Client: A phenylalanine on a helix anchors the site I want to bind, on a DUF1801 domain-containing protein from Pseudomonadota. My binder is a nanobody.

The target sequence is: MRSKLLSLRELIYRTAAETDGVGGLEETLKWGEPAYLTTNKSGSTIRLGWKKSAPSQCALYFHCQTNLIETFRTLFPNEFKFEGNRAIVFEEVAPLPMDSLAFCIAAALTYHHNKAVSRKVC

The starting nanobody is: QLQLVESGGGLVQAGGSLRLSCTASGSTLAEGWFRQGPGKEREFVASIIVYTGSTYYADSVKGRFTISRDNAKNTLYLQMNSLKSEDTAVYYCAAAELTSYGRLVVHWGKGTRVTVSS

Modelled complex:
Amino acid sequence: MRSKLLSLRELIYRTAAETDGVGGLEETLKWGEPAYLTTNKSGSTIRLGWKKSAPSQCALYFHCQTNLIETFRTLFPNEFKFEGNRAIVFEEVAPLPMDSLAFCIAAALTYHHNKAVSRKVC
Amino acid sequence: QLQLVESGGGLVQAGGSLRLSCTASGSTLAEGWFRQGPGKEREFVASIIVYTGSTYYADSVKGRFTISRDNAKNTLYLQMNSLKSEDTAVYYCAAAELTSYGRLVVHWGKGTRVTVSS
Repeated sequence: MRSKLLSLRELIYRTAAETDGVGGLEETLKWGEPAYLTTNKSGSTIRLGWKKSAPSQCALYFHCQTNLIETFRTLFPNEFKFEGNRAIVFEEVAPLPMDSLAFCIAAALTYHHNKAVSRKVC
Repeated sequence: QLQLVESGGGLVQAGGSLRLSCTASGSTLAEGWFRQGPGKEREFVASIIVYTGSTYYADSVKGRFTISRDNAKNTLYLQMNSLKSEDTAVYYCAAAELTSYGRLVVHWGKGTRVTVSS
């Protein structure tokens, strides 16, 4: 699982570097898990976590008040395993769908750029 | 404001083929085709990421339908082969745009009707 989490972390940083208007990322802990925030506040927080209840799985978590998971489910319903309105779930042994995943990360990192209010509580 | 104009719908016999088109008025990041059959909810058919060309399909259409783009014409296509009566639906084009303010917005076309007769 460690290598999968590191691959996801690397993709987050690479996507930020390749996406105009994002700038720098801050990595911090939220509830004991890495969270990625844009220092210029252009985006919504991404959290990366290992699923305790399913140790072969990890997840990217998106803020439940955004329309991100709803949009990703619309565009990529078969590319990802979604959990509620918050998460994309990955199996340790499965390859990452890099192009669609980079799209999702970029969308999160630009989510708040000159936009109106987030969605309601999950 | 991004606008999407679908065309190419019509009546076709089972086993036949049809090609749908959707022209976007501006730049998009991802596009897709969706359909709503009689008495059903709208369902995913296919999508494409514009800058990579990567394509994604619903299981019910894999091997029969092909999504593609002409980037010069800003036009999305759906080639539908080996049509079945269950493919009868209104087909909608959708596009995800990153606005000039950095917000991701999904736009929908008005739809084009496809009827597959037995």

Consultant: Every structure here is modelled and every binding effect predicted, with nothing measured. Numbering runs sequentially along each chain, without an antibody scheme.

Your phenylalanine is target Phe103, met by binder Leu29, Ala30 and Ile49. Ile49 also touches target Phe76 and Ser100, as does binder Tyr56, which reaches target Glu79 too. Binder Phe34 and Trp108 rest against target Thr74, binder Phe44 against Pro77, and binder Leu104 against Thr71. Binder Ser47 and Ser54 hydrogen-bond to the target's Leu75 backbone and Asp99, respectively. This design is our first reference, and any mutant that beats the reference replaces it.

Client: Does Y56A bring about stronger binding than that of the reference?

Consultant: No, predicted binding weakens greatly. Alanine removes the ring that lies against target Phe76, Glu79 and Ser100, and the nanobody no longer has a reliable placement. A methyl group is presumably too short to cover that patch.

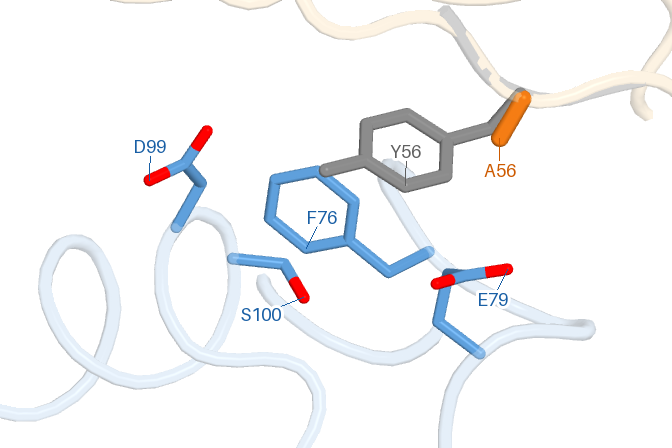
Y56A is overlaid on the reference pose near Phe76, Glu79 and Ser100, with the old side chain gray, the new one orange and target residues blue. Throughout, dashed lines are the polar contacts of just the one model drawn; the text goes by what most predictions agree on, which may be fewer bonds.

Client: Judge the I49V mutant: does binding drop?

Consultant: Yes, it is predicted to drop. Binder Ile49 sits against target Phe76, Ser100 and Phe103, whereas valine yields no trustworthy complex. Being one carbon smaller, it may leave a gap beside the aromatic rings.

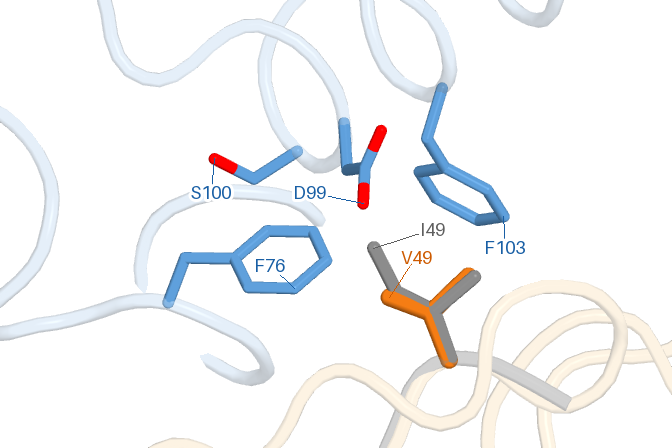
I49V is overlaid on the reference pose beside target Phe76, Ser100 and Phe103.

Client: Will the target be bound less tightly after Y56H?

Consultant: Yes, far less tightly in the prediction, and the docking becomes uncertain. Histidine keeps a ring, but a smaller, more polar one, which apparently cannot stand in for tyrosine against target Phe76 and Glu79.

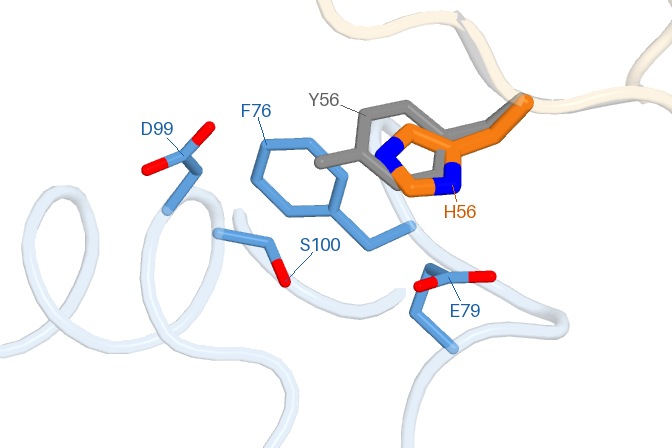
Y56H is superimposed on the reference pose with target Phe76, Glu79 and Ser100.

Client: What's Y101D likely to do to binding?

Consultant: Likely enhance it, and greatly. In the binder's CDR3 loop, Tyr101 only grazes target Asn114, and aspartate only grazes target His112. The gains appear nearby: binder Gly102 forms a backbone-to-backbone hydrogen bond with His112, and binder Leu104 meets target Tyr111. The smaller, charged residue may let the loop settle closer. This mutant becomes the reference.

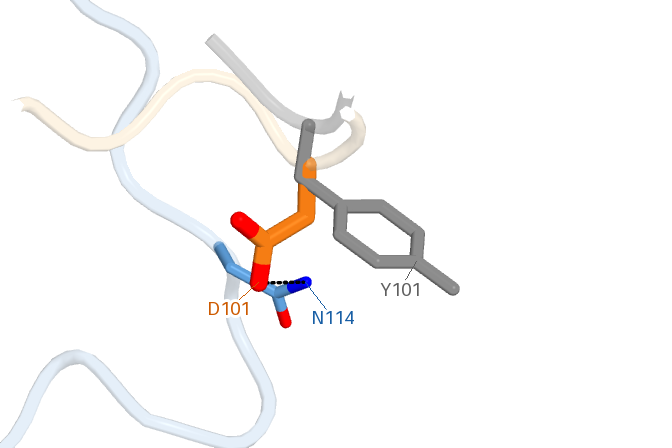
Y101D appears near target Asn114, with the previous binder overlaid on the new pose.

Client: How would binding shift if the binder took on S54K?

Consultant: It would likely weaken sharply. Binder Ser54 touches and hydrogen-bonds to target Asp99. Lysine instead forms a salt bridge with target Glu18, with the nanobody docked differently. A positive charge might look attractive beside aspartate, but this spot seems to suit a short polar group.

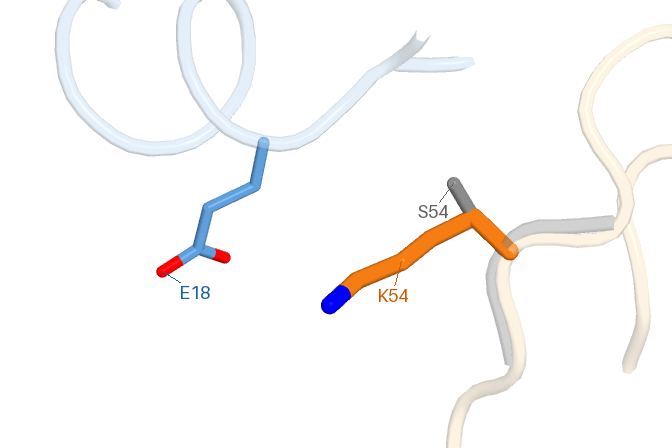
S54K appears with target Glu18, the previous binder superimposed on the new pose.

Client: Would the Y56N mutant be a stronger or a weaker candidate?

Consultant: Much weaker, the prediction suggests. Binder Tyr56 touches target Phe76, Glu79 and Ser100, and in this reference also hydrogen-bonds to the Ser100 backbone. Asparagine retains only Glu79, and binder Ser54 loses its bond to target Asp99. A new contact between binder Asp101 and target Asn114 evidently falls short of compensating.

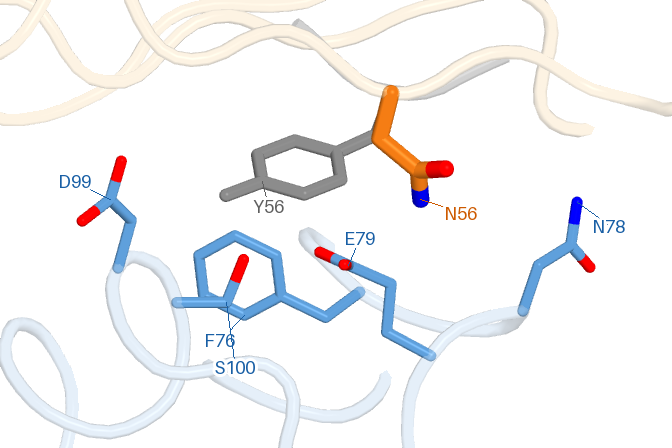
Y56N is shown among target Phe76, Glu79, Asp99 and Ser100.

Client: Does V106L bring about stronger binding?

Consultant: Yes, stronger binding is predicted. Binder Val106 touches target Thr71, while the longer leucine reaches Thr74 and Leu75 along that helix. Binder Arg103 also gains contact with target Tyr111, and binder Leu104 with target Leu68. The extra nonpolar reach probably seats the loop more snugly. V106L joins Y101D in the reference.

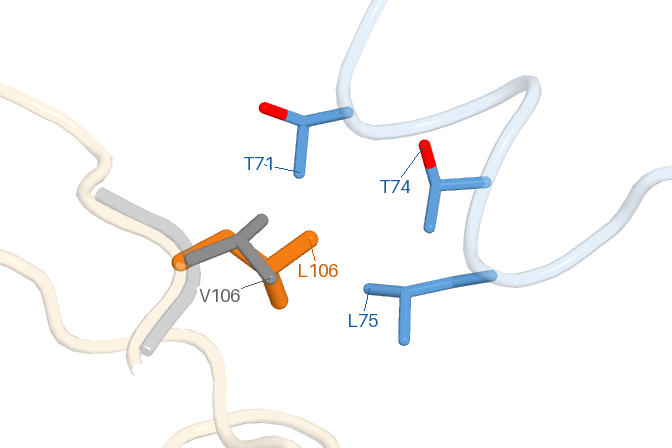
V106L is shown beside target Thr71, Thr74 and Leu75.

Client: Judge the Y56Q mutant: does binding drop?

Consultant: No, predicted binding holds about steady. Glutamine keeps target Phe76 and Glu79 but gives up Ser100. Target Asp99 loses its hydrogen bond with binder Ser54 and gains contact with binder Ile49. Glutamine is longer than asparagine, so reaching Phe76 may matter more than having a ring, although the reference has also changed between those mutants. Tyrosine stays.

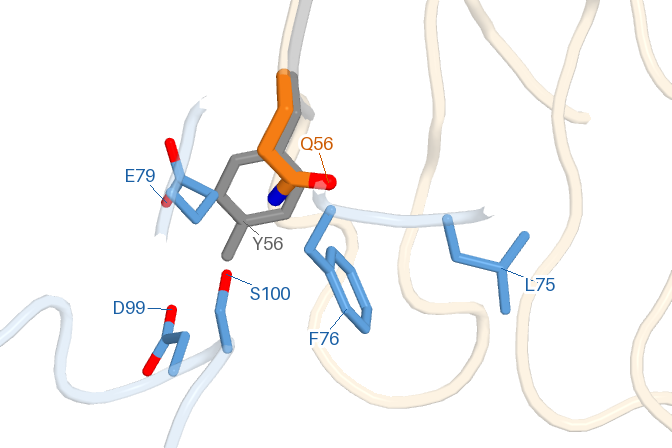
Y56Q is shown with target Phe76, Glu79, Asp99 and Ser100.

Client: Will the target be bound less tightly after L104V?

Consultant: Yes, much less tightly, as modelled. Binder Leu104 nestles among target Leu68, Thr71 and Tyr111, while its backbone hydrogen-bonds to target Asn67. Valine keeps Leu68 and Tyr111 but loses Thr71 and that bond. Its shorter side chain, branched close to the backbone, probably fits less well.

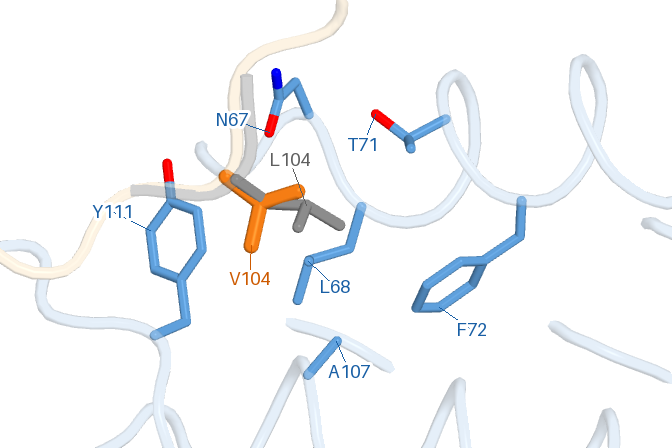
L104V is shown among target Asn67, Leu68, Thr71 and Tyr111.

Client: What's A30I likely to do to binding?

Consultant: Likely diminish it severely. Binder Ala30 touches only target Phe103, and isoleucine adds Leu75 and Phe76. Binder Phe34 also gains Leu75, while binder Arg103 loses target Tyr111. The added contacts do not explain the decline, though crowding in a space suited to alanine might.

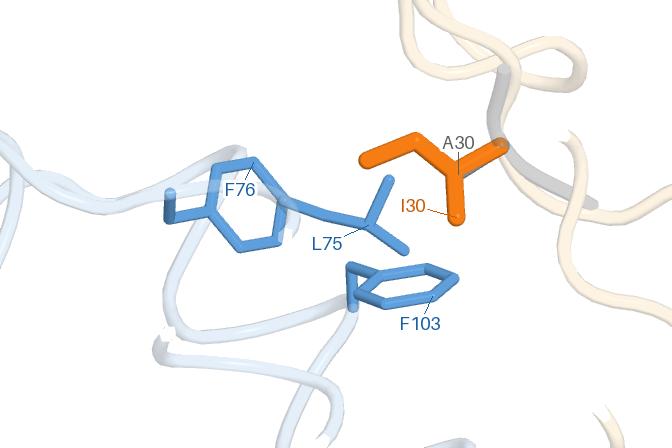
A30I is shown against target Leu75, Phe76 and Phe103.

Client: How would binding shift with L98F?

Consultant: It would probably weaken. Binder Leu98 just brushes target Thr110, whereas phenylalanine lies against Ala107, Tyr111 and Asn114. Binder Leu104 gains a backbone hydrogen bond to target Thr71 but loses Tyr111, and the bond between binder Gly102 and target His112 disappears. The ring seems to win its place at its neighbours' expense.

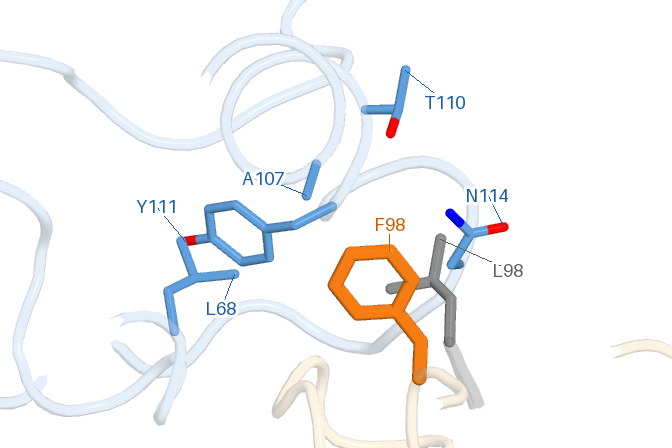
L98F appears near target Ala107, Thr110, Tyr111 and Asn114, with the previous binder overlaid on the new pose.

Client: Would L104M make a stronger or a weaker candidate?

Consultant: Weaker, by the prediction. Methionine preserves the backbone bond to target Asn67 and the contacts with Leu68, Thr71 and Tyr111, even adding Ala107. The contacts alone do not account for this; perhaps the more flexible chain costs more to hold still.

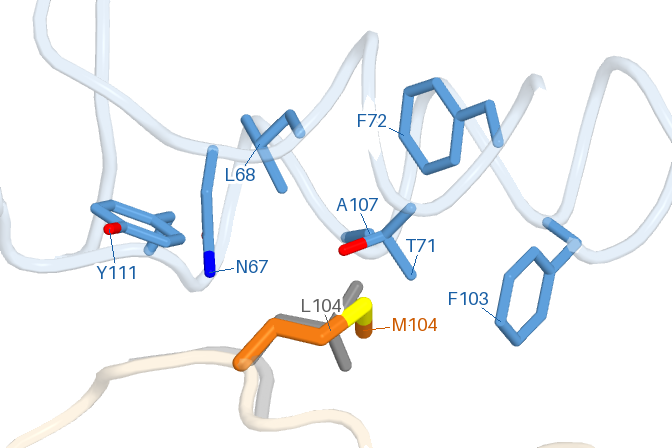
L104M is shown with target Asn67, Leu68, Thr71, Ala107 and Tyr111.

Client: Does L104N bring about stronger binding than the reference has?

Consultant: No, computed binding weakens drastically, and no dependable arrangement emerges. Asparagine is close to leucine in shape, but its polar amide is presumably a poor partner for target Leu68 and the Tyr111 ring.

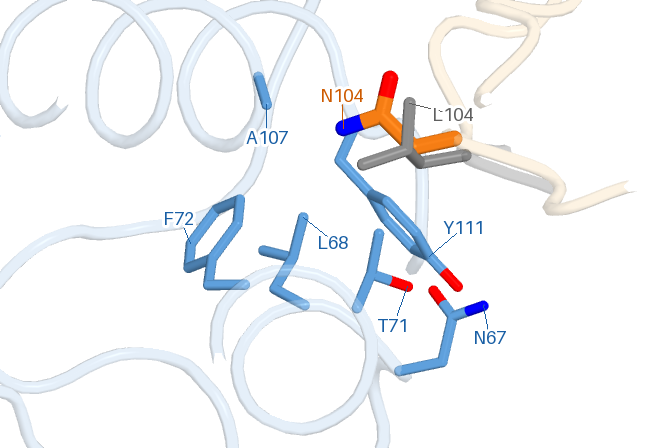
L104N is overlaid on the reference pose among target Asn67, Leu68, Thr71 and Tyr111.

Client: Judge the L29W mutant: does binding drop?

Consultant: No, it is expected to stay about level. Tryptophan keeps leucine's contact with target Phe103 and extends to Ala106, Ala107 and Thr110. Meanwhile binder Leu104 trades target Tyr111 for Phe103. There appears to be room for bulk here without a net benefit, and the reference keeps Leu29.

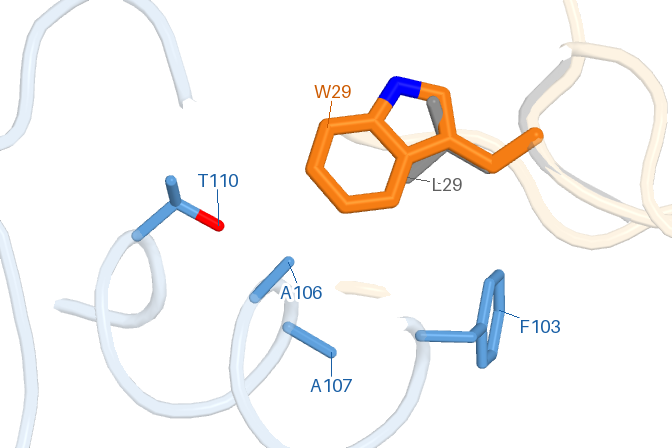
L29W is shown along target Phe103, Ala106, Ala107 and Thr110.

Client: Will the target be bound less tightly after E97Y?

Consultant: No, more tightly, according to the prediction. Neither glutamate nor tyrosine at this position, near the start of CDR3, touches the target consistently, so contacts offer no explanation. Removing a negative charge or supporting the loop's shape could help indirectly. The reference now takes on E97Y.

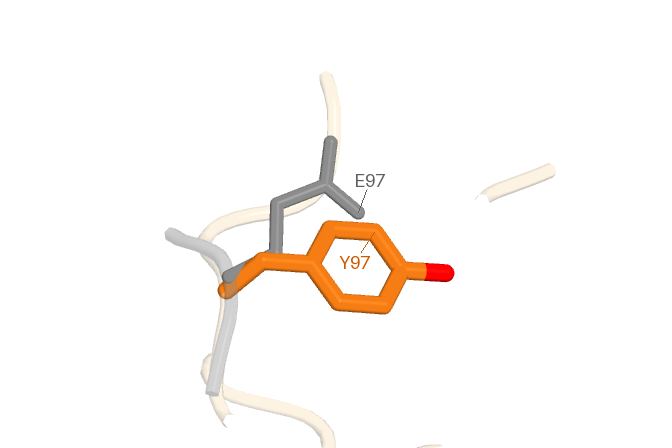
E97Y is shown with no target residue close enough to draw.

Client: What's I49Y likely to do to binding?

Consultant: Likely diminish it greatly. Isoleucine's fit against target Phe76, Ser100 and Phe103 gives way to an uncertain placement. Tyrosine is probably too bulky, and since the smaller valine also loses ground, this space seems to demand a close match in size.

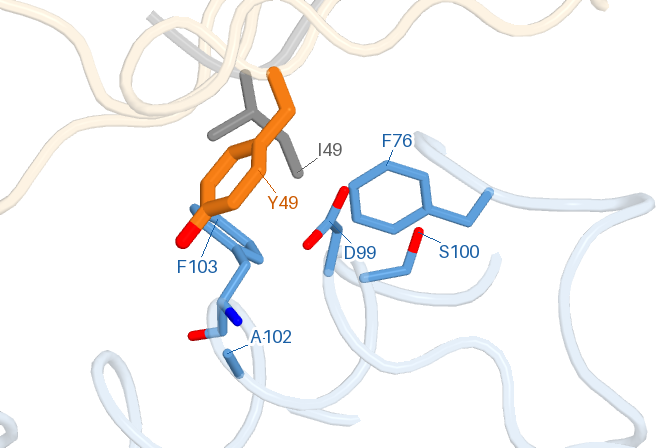
I49Y is shown near target Phe76, Ser100 and Phe103.

Client: How would binding shift if the binder took on R103K?

Consultant: It would probably not shift appreciably. Both long, positively charged side chains lie against target Tyr111. Lysine adds a hydrogen bond to the target's His112 backbone without an evident payoff, so arginine stays.

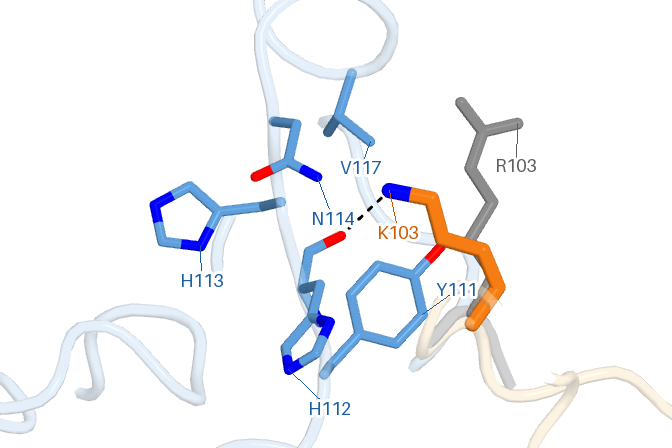
R103K is shown beside target Tyr111, His112 and Asn114.

Client: On the present reference, would Y56N be a stronger or a weaker candidate?

Consultant: Weaker, it seems from the prediction, though less dramatically than before. Asparagine again holds target Glu79 while losing Phe76 and Ser100, including the backbone bond. A new hydrogen bond from the backbone of binder Tyr57 to target Asn78 may soften the loss. Tyr56 remains.

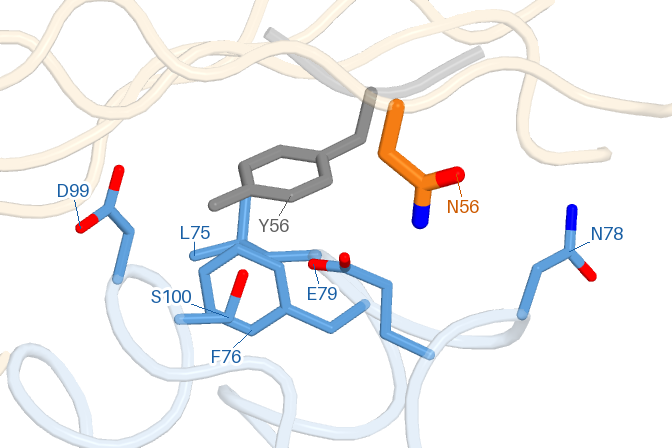
Y56N is shown with target Phe76, Asn78, Glu79 and Ser100.

Client: Which design comes out best overall?

Consultant: The E97Y/Y101D/V106L mutant, whose predicted binding is far better than the start's and whose interface is modelled with confidence.

Its sequence is: QLQLVESGGGLVQAGGSLRLSCTASGSTLAEGWFRQGPGKEREFVASIIVYTGSTYYADSVKGRFTISRDNAKNTLYLQMNSLKSEDTAVYYCAAAYLTSDGRLVLHWGKGTRVTVSS

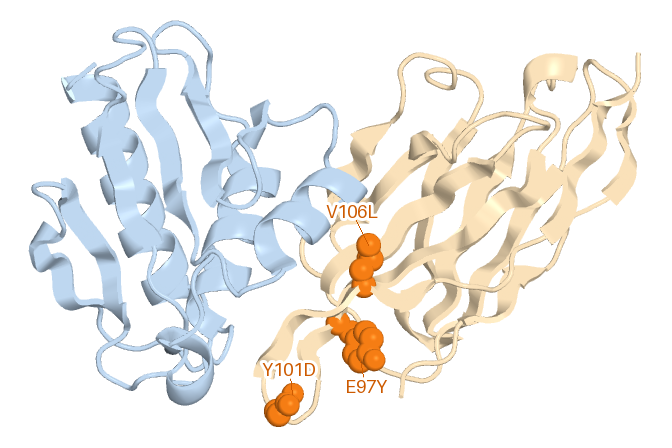
The whole E97Y/Y101D/V106L complex is shown with the target pale blue, the binder pale orange and the side chains that differ from the start as orange spheres.

Client: So what does this target want from a binder?

Consultant: The predictions favor closely fitted nonpolar side chains. Around target Phe76 and Phe103, that means isoleucine at binder position 49, a small alanine at 30, and leucine or tryptophan at 29. Binder position 56 does best reaching both Phe76 and Glu79, as tyrosine does and glutamine can. Beside target Asp99, they favor serine over lysine at binder position 54.

In CDR3, they favor leucine at 104 against target Leu68, Thr71 and Tyr111, and leucine at 106 against target Thr74 and Leu75. Binder Asp101 and Tyr97 are preferred despite little direct contact, the former accompanied by the backbone bond from binder Gly102 to target His112. Binder position 103 accepts arginine or lysine.

They argue against resizing Ile49, enlarging Ala30 or Leu98, putting alanine, histidine or asparagine at 56, and making Leu104 shorter, more flexible or polar. Extra contacts alone are no sign of better predicted binding, especially when they displace existing ones.